# Helical minibinder variants against a LEA-2 domain

A binder at this site has two kinds of chemistry to satisfy. Leucine, isoleucine, valine and phenylalanine side chains offer a broad nonpolar surface, while charged residues and backbone groups around it need partners if they are taken away from water. The target is a late embryogenesis abundant protein LEA-2 subgroup domain-containing protein from Bacteroidota, possibly a single domain of it. All structures and binding outcomes here are computed, not measured.

Target sequence: MKALISTLTIAVLALASCKAYKDVQEPEFRDVENVRLIDVGLLESKAGADLVYYNPNSFTVTLSSARGDVYVDDKYLGRFELEDKVSVKKRAEFIIPAILKIDNIGALKNQNEIYKKKEVKIRIDGVARLTKTGFSKEIPIKYEKMESVDKLRSILSRSK

Starting binder: MDILIQIAIIVLLIIQAIADEAAEKRKKKGKGGKDEPKEFYERMERKAERLAEQFLRQIEEALQ

Computed backbone of the complex, before any changes:
């Protein structure tokens, strides 16, 4: 009896405290499309990709900007930005048109290190801006992963 | 070394990082059934091969 009453009381308080509101879920990455070379300059090159996500939440927001820096083994390699703002509709897929601007000097300097390694550390550090009518919030974009280079070399070898 | 190949490696590494993180999140939060992490990994691996081919073709076209 005591345990049952305590459990029910906690459940009611959780509902009353808007726990569903606190349980905002991260978008689910689903696919990547339209990987493209945009420009190759003397000092900077641009590439793009369309990142496909799903919004499992019951709210709609706008992703009005996203930008940040990209590092390989803690060496600066370039920066990313959002090509255009995105309407992130509730319970729907959305597409993030991302632009990557690569520092050609940094890419060439690190070429031999990346080519020879089995793994490298990818670090991304940036910020996204989410907006609704009369409301704006910045969310950090941070992650750091060890990524296999030799898998990619194998794929690129087969491709020619 | 060709800067264009290095650009391809960098772009594909970043896409791989995003896909690998997504696959790892699927392992931890599991949806059961058809969204198994293994199925997602296999789908992303096939996609990576197609993306590499498409991007290298664009690079070859840019050299013309």
């Amino acid at each position: 009896m005591k345990a049952l009453i305590s459990t029910l009381t906690i459940a009611v308080l959780a509902l009353a405290s808007c726990k569903a509101y606190k349980d905002v879920q991260e978008p689910e990455f689903r696919d990547v499309e339209n990987v493209r070379l945009i420009d190759v300059g003397l000092l900077e090159s641009k590439a793009g990709a369309d990142l496909v996500y799903y919004n499992p939440n019951s709210f709609t927001v706008t992703l009005s900007s996203a930008r940040g820096d990209v590092y390989v083994d803690d060496k600066y390699l370039g920066r990313f930005e959002l090509e255009d703002k995105v309407s992130v509709k509730k319970r729907a897929e959305f597409i993030i048109p991302a632009i990557l601007k690569i520092d050609n000097i940094g890419a060439l300097k690190n070429q031999n290190e990346i080519y020879k390694k089995k793994e490298v550390k990818i670090r991304i550090d940036g910020v996204a801006r989410l907006t609704k009518t009369g409301f704006s919030k910045e969310i950090p974009i941070k992650y750091e992963k060890m990524e296999s280079v030799d898998k990619l070399r194998s794929i690129l070898s087969r491709s020619k | 070394m060709d800067i264009l190949i290095q650009i391809a490696i960098i772009v594909l590494l970043i896409i791989q990082a995003i896909a690998d993180e997504a696959a790892e999140k699927r392992k931890k939060k599991g949806k059961g059934g058809k969204d198994e992490p293994k199925e997602f990994y296999e789908r992303m691996e096939r996609k990576a091969e197609r993306l590499a081919e498409q991007f290298l073709r664009q690079i070859e076209e840019a050299l013309q």

The binder has 64 residues and two helices. Each variant is built from and compared with the template, the best design up to that point. Mutated residues belong to the binder, and the residues they contact belong to the target.

## Nonpolar faces of the two helices

Variant 1 changes Ala52 to Ile and Phe55 to Tyr, both on the second helix. Ala52 only grazes the target's Ile155, Leu156 and Ser159, while Phe55 lies against Arg36 and Leu37. Predicted binding is reduced. Ile52 meets Ile155 and Tyr55 keeps the same partners, but binder Arg26 and Lys47 lose their hydrogen bonds to the target backbone. The added bulk may shift how the binder sits.

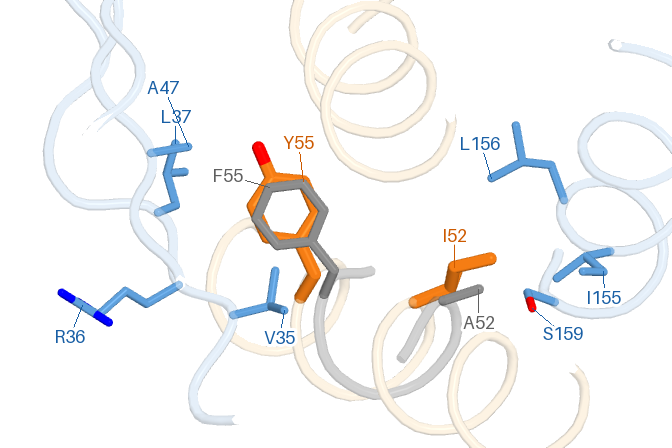
Phe55 to Tyr and Ala52 to Ile near target Arg36, Leu37 and Ile155, with old side chains gray, new ones orange and target residues blue. Throughout, dashed lines are the polar contacts of just the one model drawn; the description keeps to bonds found in a majority of the models.

On the first helix, variant 2 takes Leu13 to Phe and Lys25 to Phe. Leu13 sits among the target's Val120, Ile122 and Leu152, and Lys25 forms a salt bridge with Glu26. The result is a large predicted loss. Phe13 additionally reaches Glu147, Ser148 and Val149, while Phe25 lies against Glu26 and Glu28 with no charge to offer them. Crowding at 13 or the missing ion pair could be responsible.

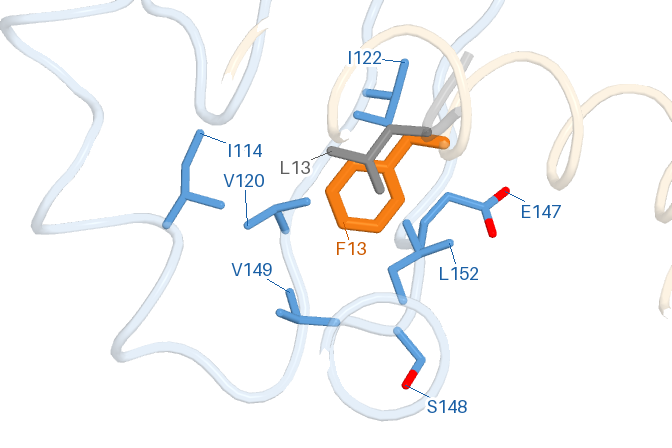
Leu13 to Phe among target Val120, Ile122, Val149 and Leu152.

Variant 3 combines Ile10 to Met, Lys47 to Arg, Leu51 to Tyr and Gln58 to Met. Ile10 contacts the target's Leu77 and Ile102, Lys47 pairs with Asp31 and bonds to the Val32 backbone, Leu51 touches Val35, and Gln58 bonds to the backbone of Val35 and Leu37. This variant ranks lower. Met10 exchanges Ile102 for Ile114, and Tyr51 takes over the Val32 bond from position 47. Met58 cannot replace glutamine's hydrogen bonds, which may account for part of the loss.

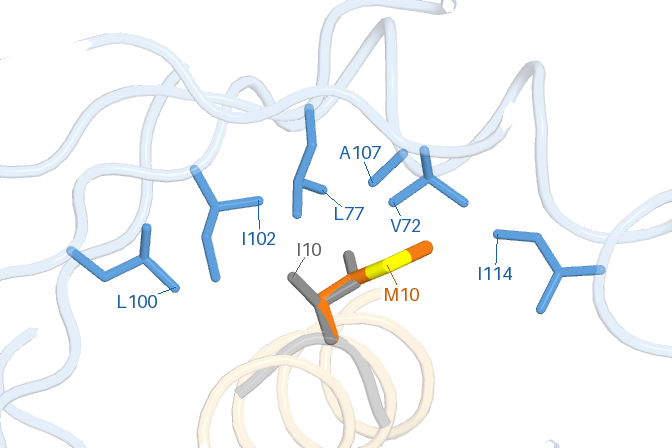
Ile10 to Met beside target Leu77, Ile102 and Ile114.

Variant 4 carries Ile3 to Leu, Leu13 to Asn, Ile18 to Ser and Gln58 to Glu. Ile3 rests on the target's Asn104 and Leu108, and Ile18 on Phe29 and Leu51; Leu13 and Gln58 have the partners just described. Predicted binding is sharply reduced, and the binder cannot be placed reliably. Polar side chains at 13 and 18 would be costly to bury against nonpolar neighbors, a plausible cause.

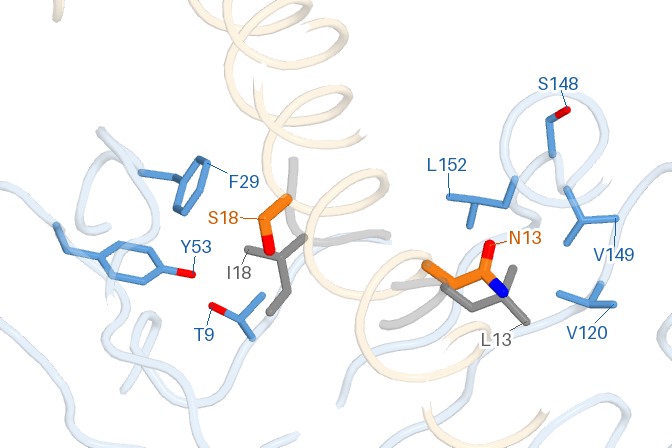
Leu13 to Asn and Ile18 to Ser, with target Phe29, Val120 and Leu152.

## Polar borders and neighboring side chains

Variant 5 changes Asp20 to His and Arg43 to Tyr. Asp20 lies close to the like-charged target Glu147, and Arg43 just brushes Arg30. The pair is predicted to boost binding and becomes the template. His20 hydrogen-bonds to Glu147, while Tyr43 leans on Asp31 and bonds to it. Both relief of repulsion and the new bonds to carboxylates probably contribute, although the two mutations are not separated.

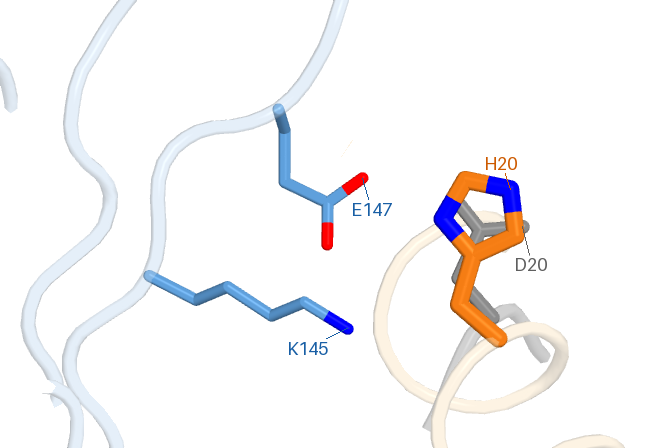
Asp20 to His beside target Lys145 and Glu147.

In variant 6, Gln6 goes to Tyr and Phe55 to Leu. Gln6 touches the target's Gln111 and Ile114, and Phe55 now covers Val35, Arg36 and Leu37. Predicted binding is improved, and both mutations are carried forward. Tyr6 spans Leu77, Ala107, Ile114 and Tyr115, with a backbone hydrogen bond to the last, while Leu55 retains Val35 and Leu37. Binder Glu21 also gains a salt bridge to target Lys145. The ring's wider nonpolar coverage is one likely contributor.

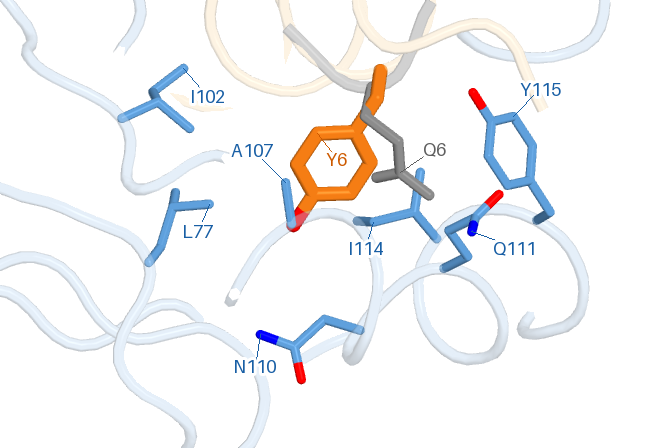
Gln6 to Tyr among target Leu77, Ala107, Ile114 and Tyr115.

Variant 7 takes Ile9 to Val and Glu21 to Trp. Ile9 contacts the target's Ile114, Arg153 and Leu156, and Glu21 pairs with Lys145. These mutations are expected to hurt considerably. Val9 keeps Leu156 and finds Tyr115 but loses its other partners, and Trp21 lies against Thr9 near the target's N-terminus. Thinner packing at 9 or the bulk of the indole may be the cause.

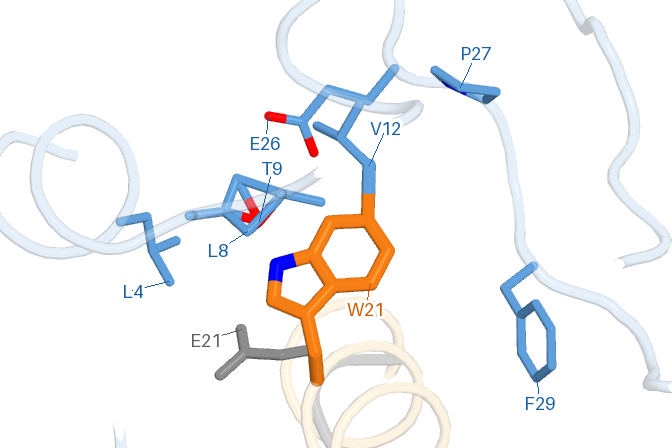
Glu21 to Trp near target Thr9, Glu26 and Phe29.

Variant 8 changes Leu51 to Phe and Leu55 to Asn. Both leucines touch the target's Val35, and Leu55 also touches Leu37. The variant ranks far lower. Phe51 spreads across Val35, Arg36 and Leu37, and Asn55 bonds to the backbone of Val35 and Leu37, while binder Gln58 loses its Val35 bond. Asparagine seems to compete for a backbone already partnered, at the price of nonpolar contact.

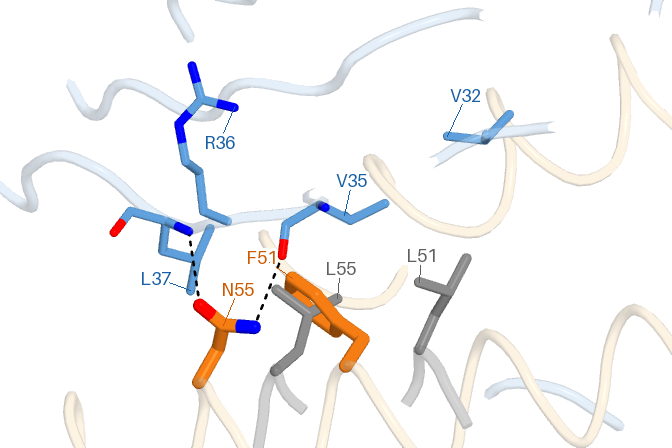
Leu55 to Asn and Leu51 to Phe along target Val35, Arg36 and Leu37.

Variant 9 combines Ile3 to His, Ile9 to Ser, Ala22 to Thr and Leu56 to Trp. Ile3 now only skims the target's Asn104 and Ala107, Ile9 contacts Ile114, Arg153 and Leu156, Ala22 touches Phe29, and Leu56 meets Leu156 and Ser159. A large predicted loss follows. His3 gains contacts and Thr22 keeps Phe29, but Ser9 reaches only Leu152 and Trp56 hardly meets the target. Binder Ala8 and Leu12 also leave target Leu156, so uncovering that leucine is a likely cost.

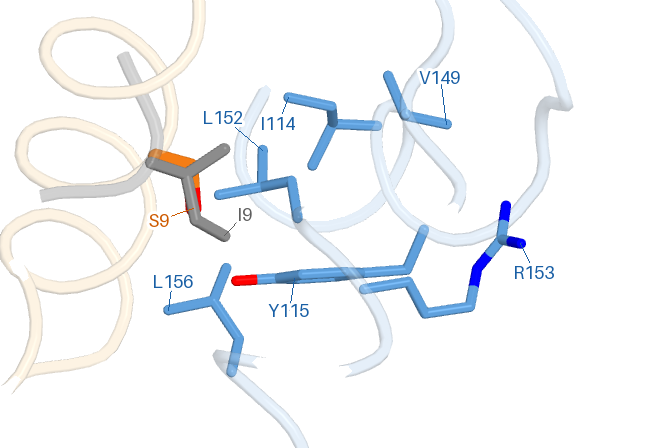
Ile9 to Ser near target Ile114, Leu152, Arg153 and Leu156.

Variant 10 changes the lightly engaged Ile3 to Val, and Glu21, the partner of target Lys145, to His. Predicted binding is essentially unchanged, and the template stays. Val3 remains peripheral, and His21 touches the target's Ser6. The salt bridge therefore appears dispensable, which suggests that its loss alone does not explain variant 7.

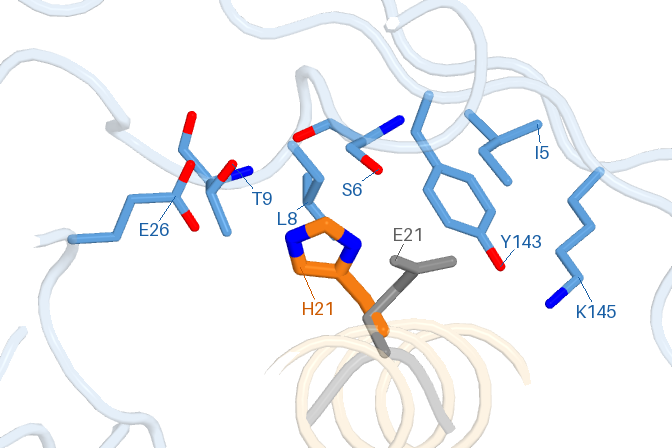
Glu21 to His, with target Ser6, Tyr143 and Lys145.

## The first helix and its flanking contacts

Variant 11 carries Ala8 to Pro, Gln16 to Asp, Ile18 to Ala and Lys47 to Phe. Ala8 touches the target's Leu156, Gln16 bonds to Glu147 and the Ser148 backbone, Ile18 contacts Phe29 and Leu51, and Lys47 engages Asp31 and Val32. The set is predicted to diminish binding greatly, and no dependable binding mode emerges. Each mutation is suspect: proline disrupts helices, aspartate would repel Glu147, alanine removes packing, and phenylalanine cannot form a salt bridge.

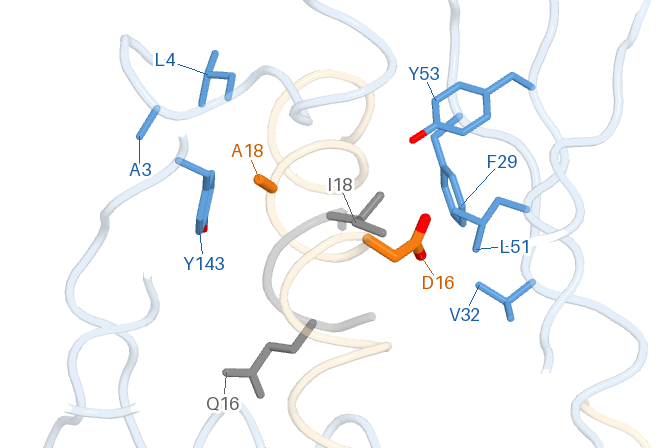
Ile18 to Ala and Gln16 to Asp, with target Phe29, Leu51 and Tyr143.

Variant 12 pairs Leu13 to Phe with Gln54 to Phe. In this template Leu13 contacts the target's Val149 and Leu152, while Gln54 only grazes Val35. Predicted binding is greatly reduced. Phe54 stays marginal, and Phe13 leaves the aliphatic partners for Glu147 and Ser148, as binder Tyr6, Ala8 and Ile9 lose contacts. Together with variant 2, this suggests that a ring fits poorly at 13.

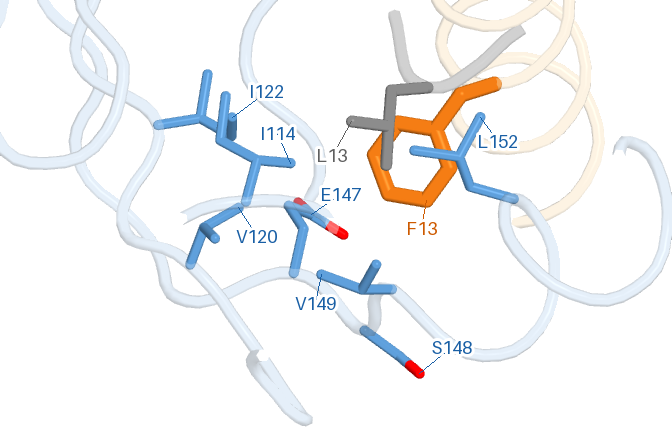
Leu13 to Phe near target Glu147, Ser148, Val149 and Leu152.

Variant 13 takes Met1 to Phe, Leu4 to Tyr, Lys47 to Arg and Ala52 to Glu. Met1 engages the target's Gln111 and Tyr115, Leu4 touches Val40, Lys47 engages Asp31 and Val32, and Ala52 touches Leu156. It ranks much lower. Both rings add contacts, Arg47 keeps lysine's polar bonds, and Glu52 bonds to Ser159. The contacts do not readily explain the result, although the Glu52 carboxylate against target Ile155 and Leu156 may be costly.

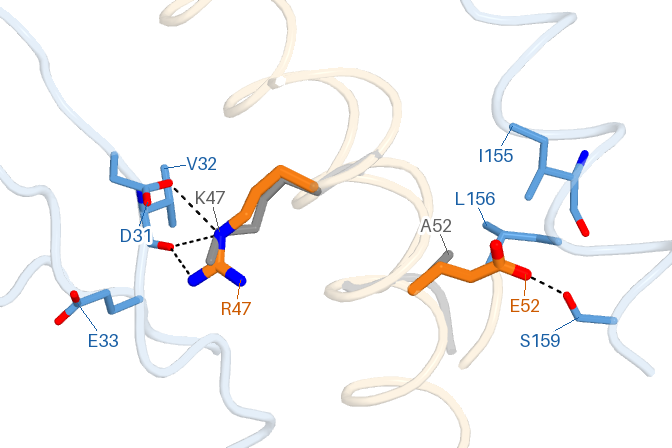
Lys47 to Arg and Ala52 to Glu, with target Asp31, Val32, Ile155 and Leu156.

Variant 14 changes Ala8 to Gly and Gln58 to Val. Ala8 rests on the target's Leu156, while Gln58 lies along Arg36 and bonds to the backbone on either side of it. The predicted loss is large. Gly8 scarcely reaches Leu156, and Val58 makes no consistent contact. Glycine may loosen the helix, and valine cannot supply the amide's hydrogen bonds.

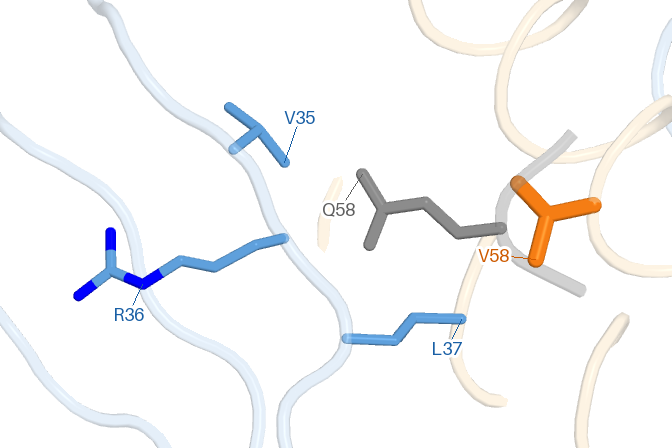
Gln58 to Val beside target Val35, Arg36 and Leu37.

## The Phe29 region and adjoining surface

Variant 15 takes Ile18 to Gly and Phe40 to Tyr. Both original residues contact the target's Phe29, with Ile18 also reaching Leu51 and Phe40 reaching Arg30. The mutations are expected to hurt badly. Gly18 makes almost no contact, and Tyr40 exchanges its packing for a bond to the Arg30 backbone. That bond probably cannot compensate for uncovering Phe29.

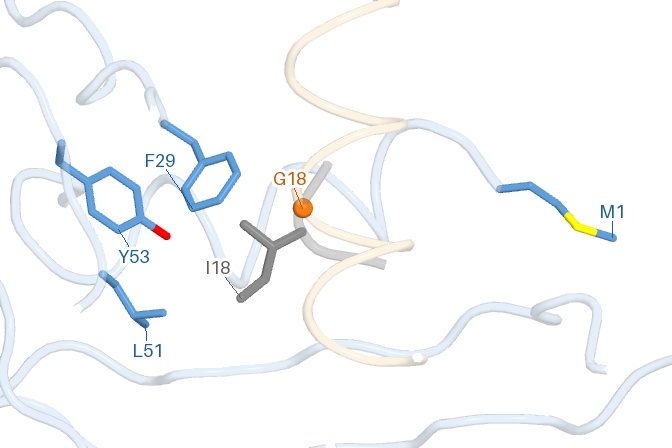
Ile18 to Gly near target Phe29, Leu51 and Tyr53.

Variant 16 changes Ile14 to Pro and Arg26 to Gly. Ile14 touches the target's Leu100, and Arg26 bonds to the Phe29 backbone. The design ranks far lower. Pro14 only skims Ile122, Gly26 has no lasting partner, and binder Leu4 and Ile7 lose contacts. Both new residues disfavor helices, so the first helix is probably distorted.

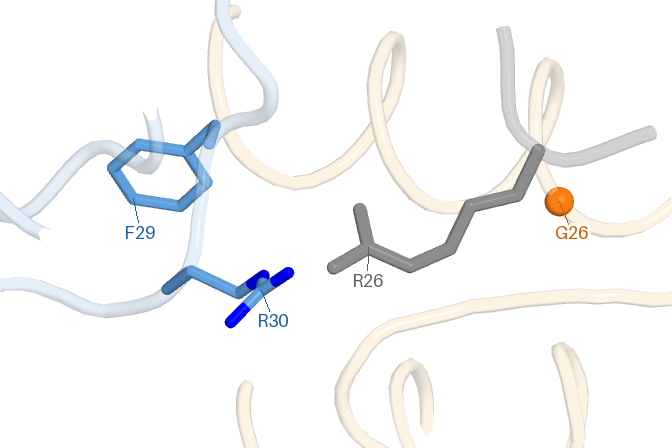
Arg26 to Gly beside target Phe29 and Arg30.

Variant 17 trims Val11 to Ala and Ile18 to Val. Val11 lightly touches the target's Val35, Ala47 and Leu100, while Ile18 contacts Phe29 and Leu51. Predicted binding is reduced. Ala11 remains marginal, and Val18 keeps Phe29 but no longer reaches Leu51. The loss is milder than in variants with Ser, Ala or Gly at 18, consistent with a need for nonpolar volume there, though all carry other mutations.

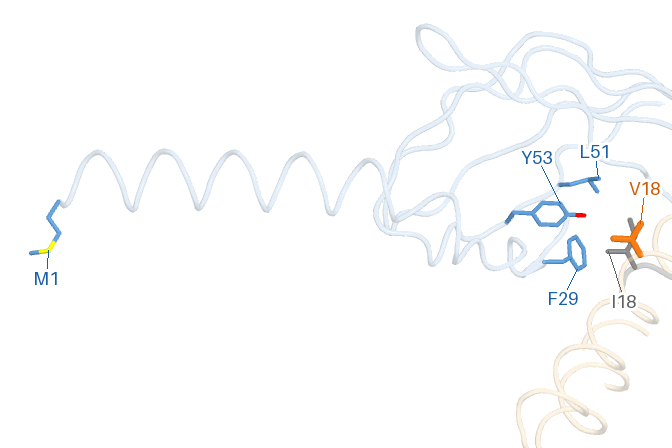
Ile18 to Val near target Phe29 and Leu51.

Variant 18 combines Asp2 to Asn, Ile3 to Val, Ile10 to Met and Gln16 to Leu. Asp2 grazes the target's Tyr115, Ile3 grazes Asn104 and Ala107, Ile10 contacts Leu77 and Ile114, and Gln16 bonds to Glu147 and Ser148. The result is a predicted gain, and this becomes the template. Val3 meets Leu108 and forms a backbone bond to Gln111, Met10 reaches Val72 and Leu77, and Asn2 and Leu16 make little contact. Binder Ile5, Ile14 and Ala17 gain nonpolar partners, suggesting a better-seated helix. No single mutation can be credited, and Met10 also appears in the lower-ranked variant 3.

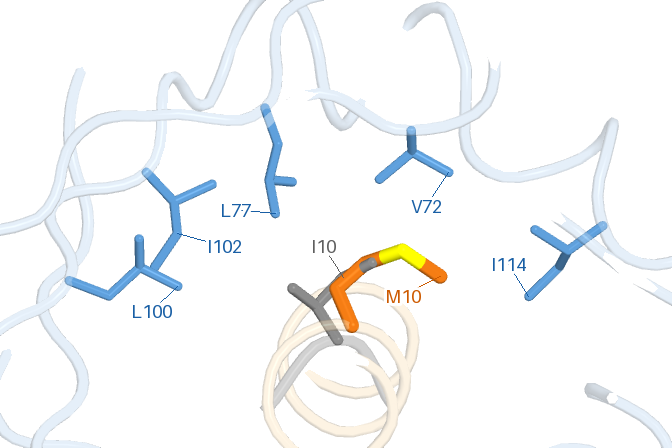
Ile10 to Met among target Val72, Leu77 and Ile114.

Variant 19 changes Val11 to Ile and Leu51 to Ile. Val11 sits loosely near the target's Val35, Ala47 and Leu100, and Leu51 touches Val35. Predicted binding is about the same, so neither mutation is kept. Ile11 reaches Ala47 and Ile51 retains Val35; both sites seem to tolerate these conservative aliphatic exchanges.

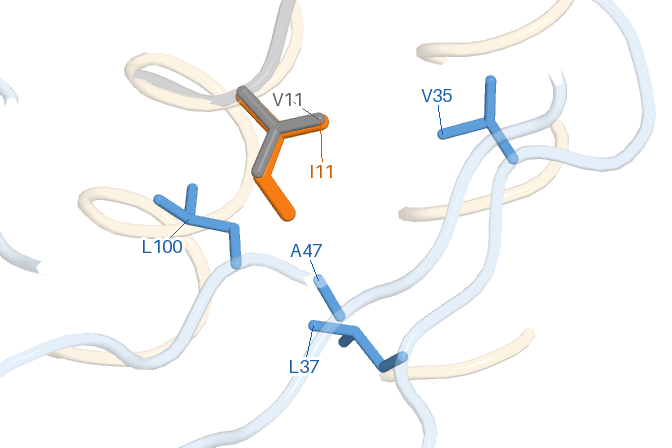
Val11 to Ile near target Val35, Ala47 and Leu100.

## The complete interface

Variant 18 is the best design overall, ranking far higher than the start with a confidently predicted interface. It carries Asn2, Val3, Tyr6, Met10, Leu16, His20, Tyr43 and Leu55.

Final binder: MNVLIYIAIMVLLIILAIAHEAAEKRKKKGKGGKDEPKEFYEYMERKAERLAEQLLRQIEEALQ

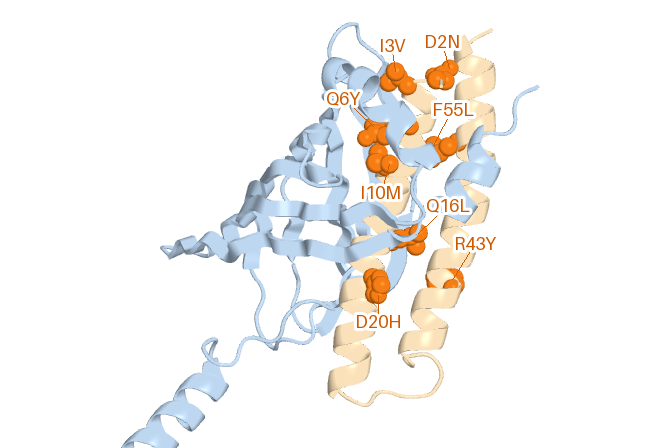
The final complex, with the target pale blue, the binder pale orange and side chains that differ from the start as orange spheres.

The predictions favor a first helix with a continuous nonpolar face, although every variant changes several residues and single-position preferences remain inferences. Binder Ile9 and Leu13 suit the target surface around Leu152 and Leu156, and Ile18 covers Phe29, helped by Phe40 from the second helix. Tyrosine at 6 and methionine at 10 fit the region around target Ile114 and Leu77. On the second helix, the favored pattern is a small residue at 52 and aliphatic ones at 51 and 55.

At the borders, the predictions favor hydrogen-bond donors facing the target's carboxylates: His20 at Glu147, and Tyr43 and Lys47 at Asp31. Binder Arg26 and Gln58 supply bonds to the target backbone, whereas the polar contacts of Gln16 and Glu21 appear replaceable. The predictions disfavor an acid beside target Glu147, smaller or polar residues at binder positions 9 and 18, a ring or polar residue at 13, and glycine or proline in the first helix. Extra contacts from larger side chains do not by themselves bring a predicted gain.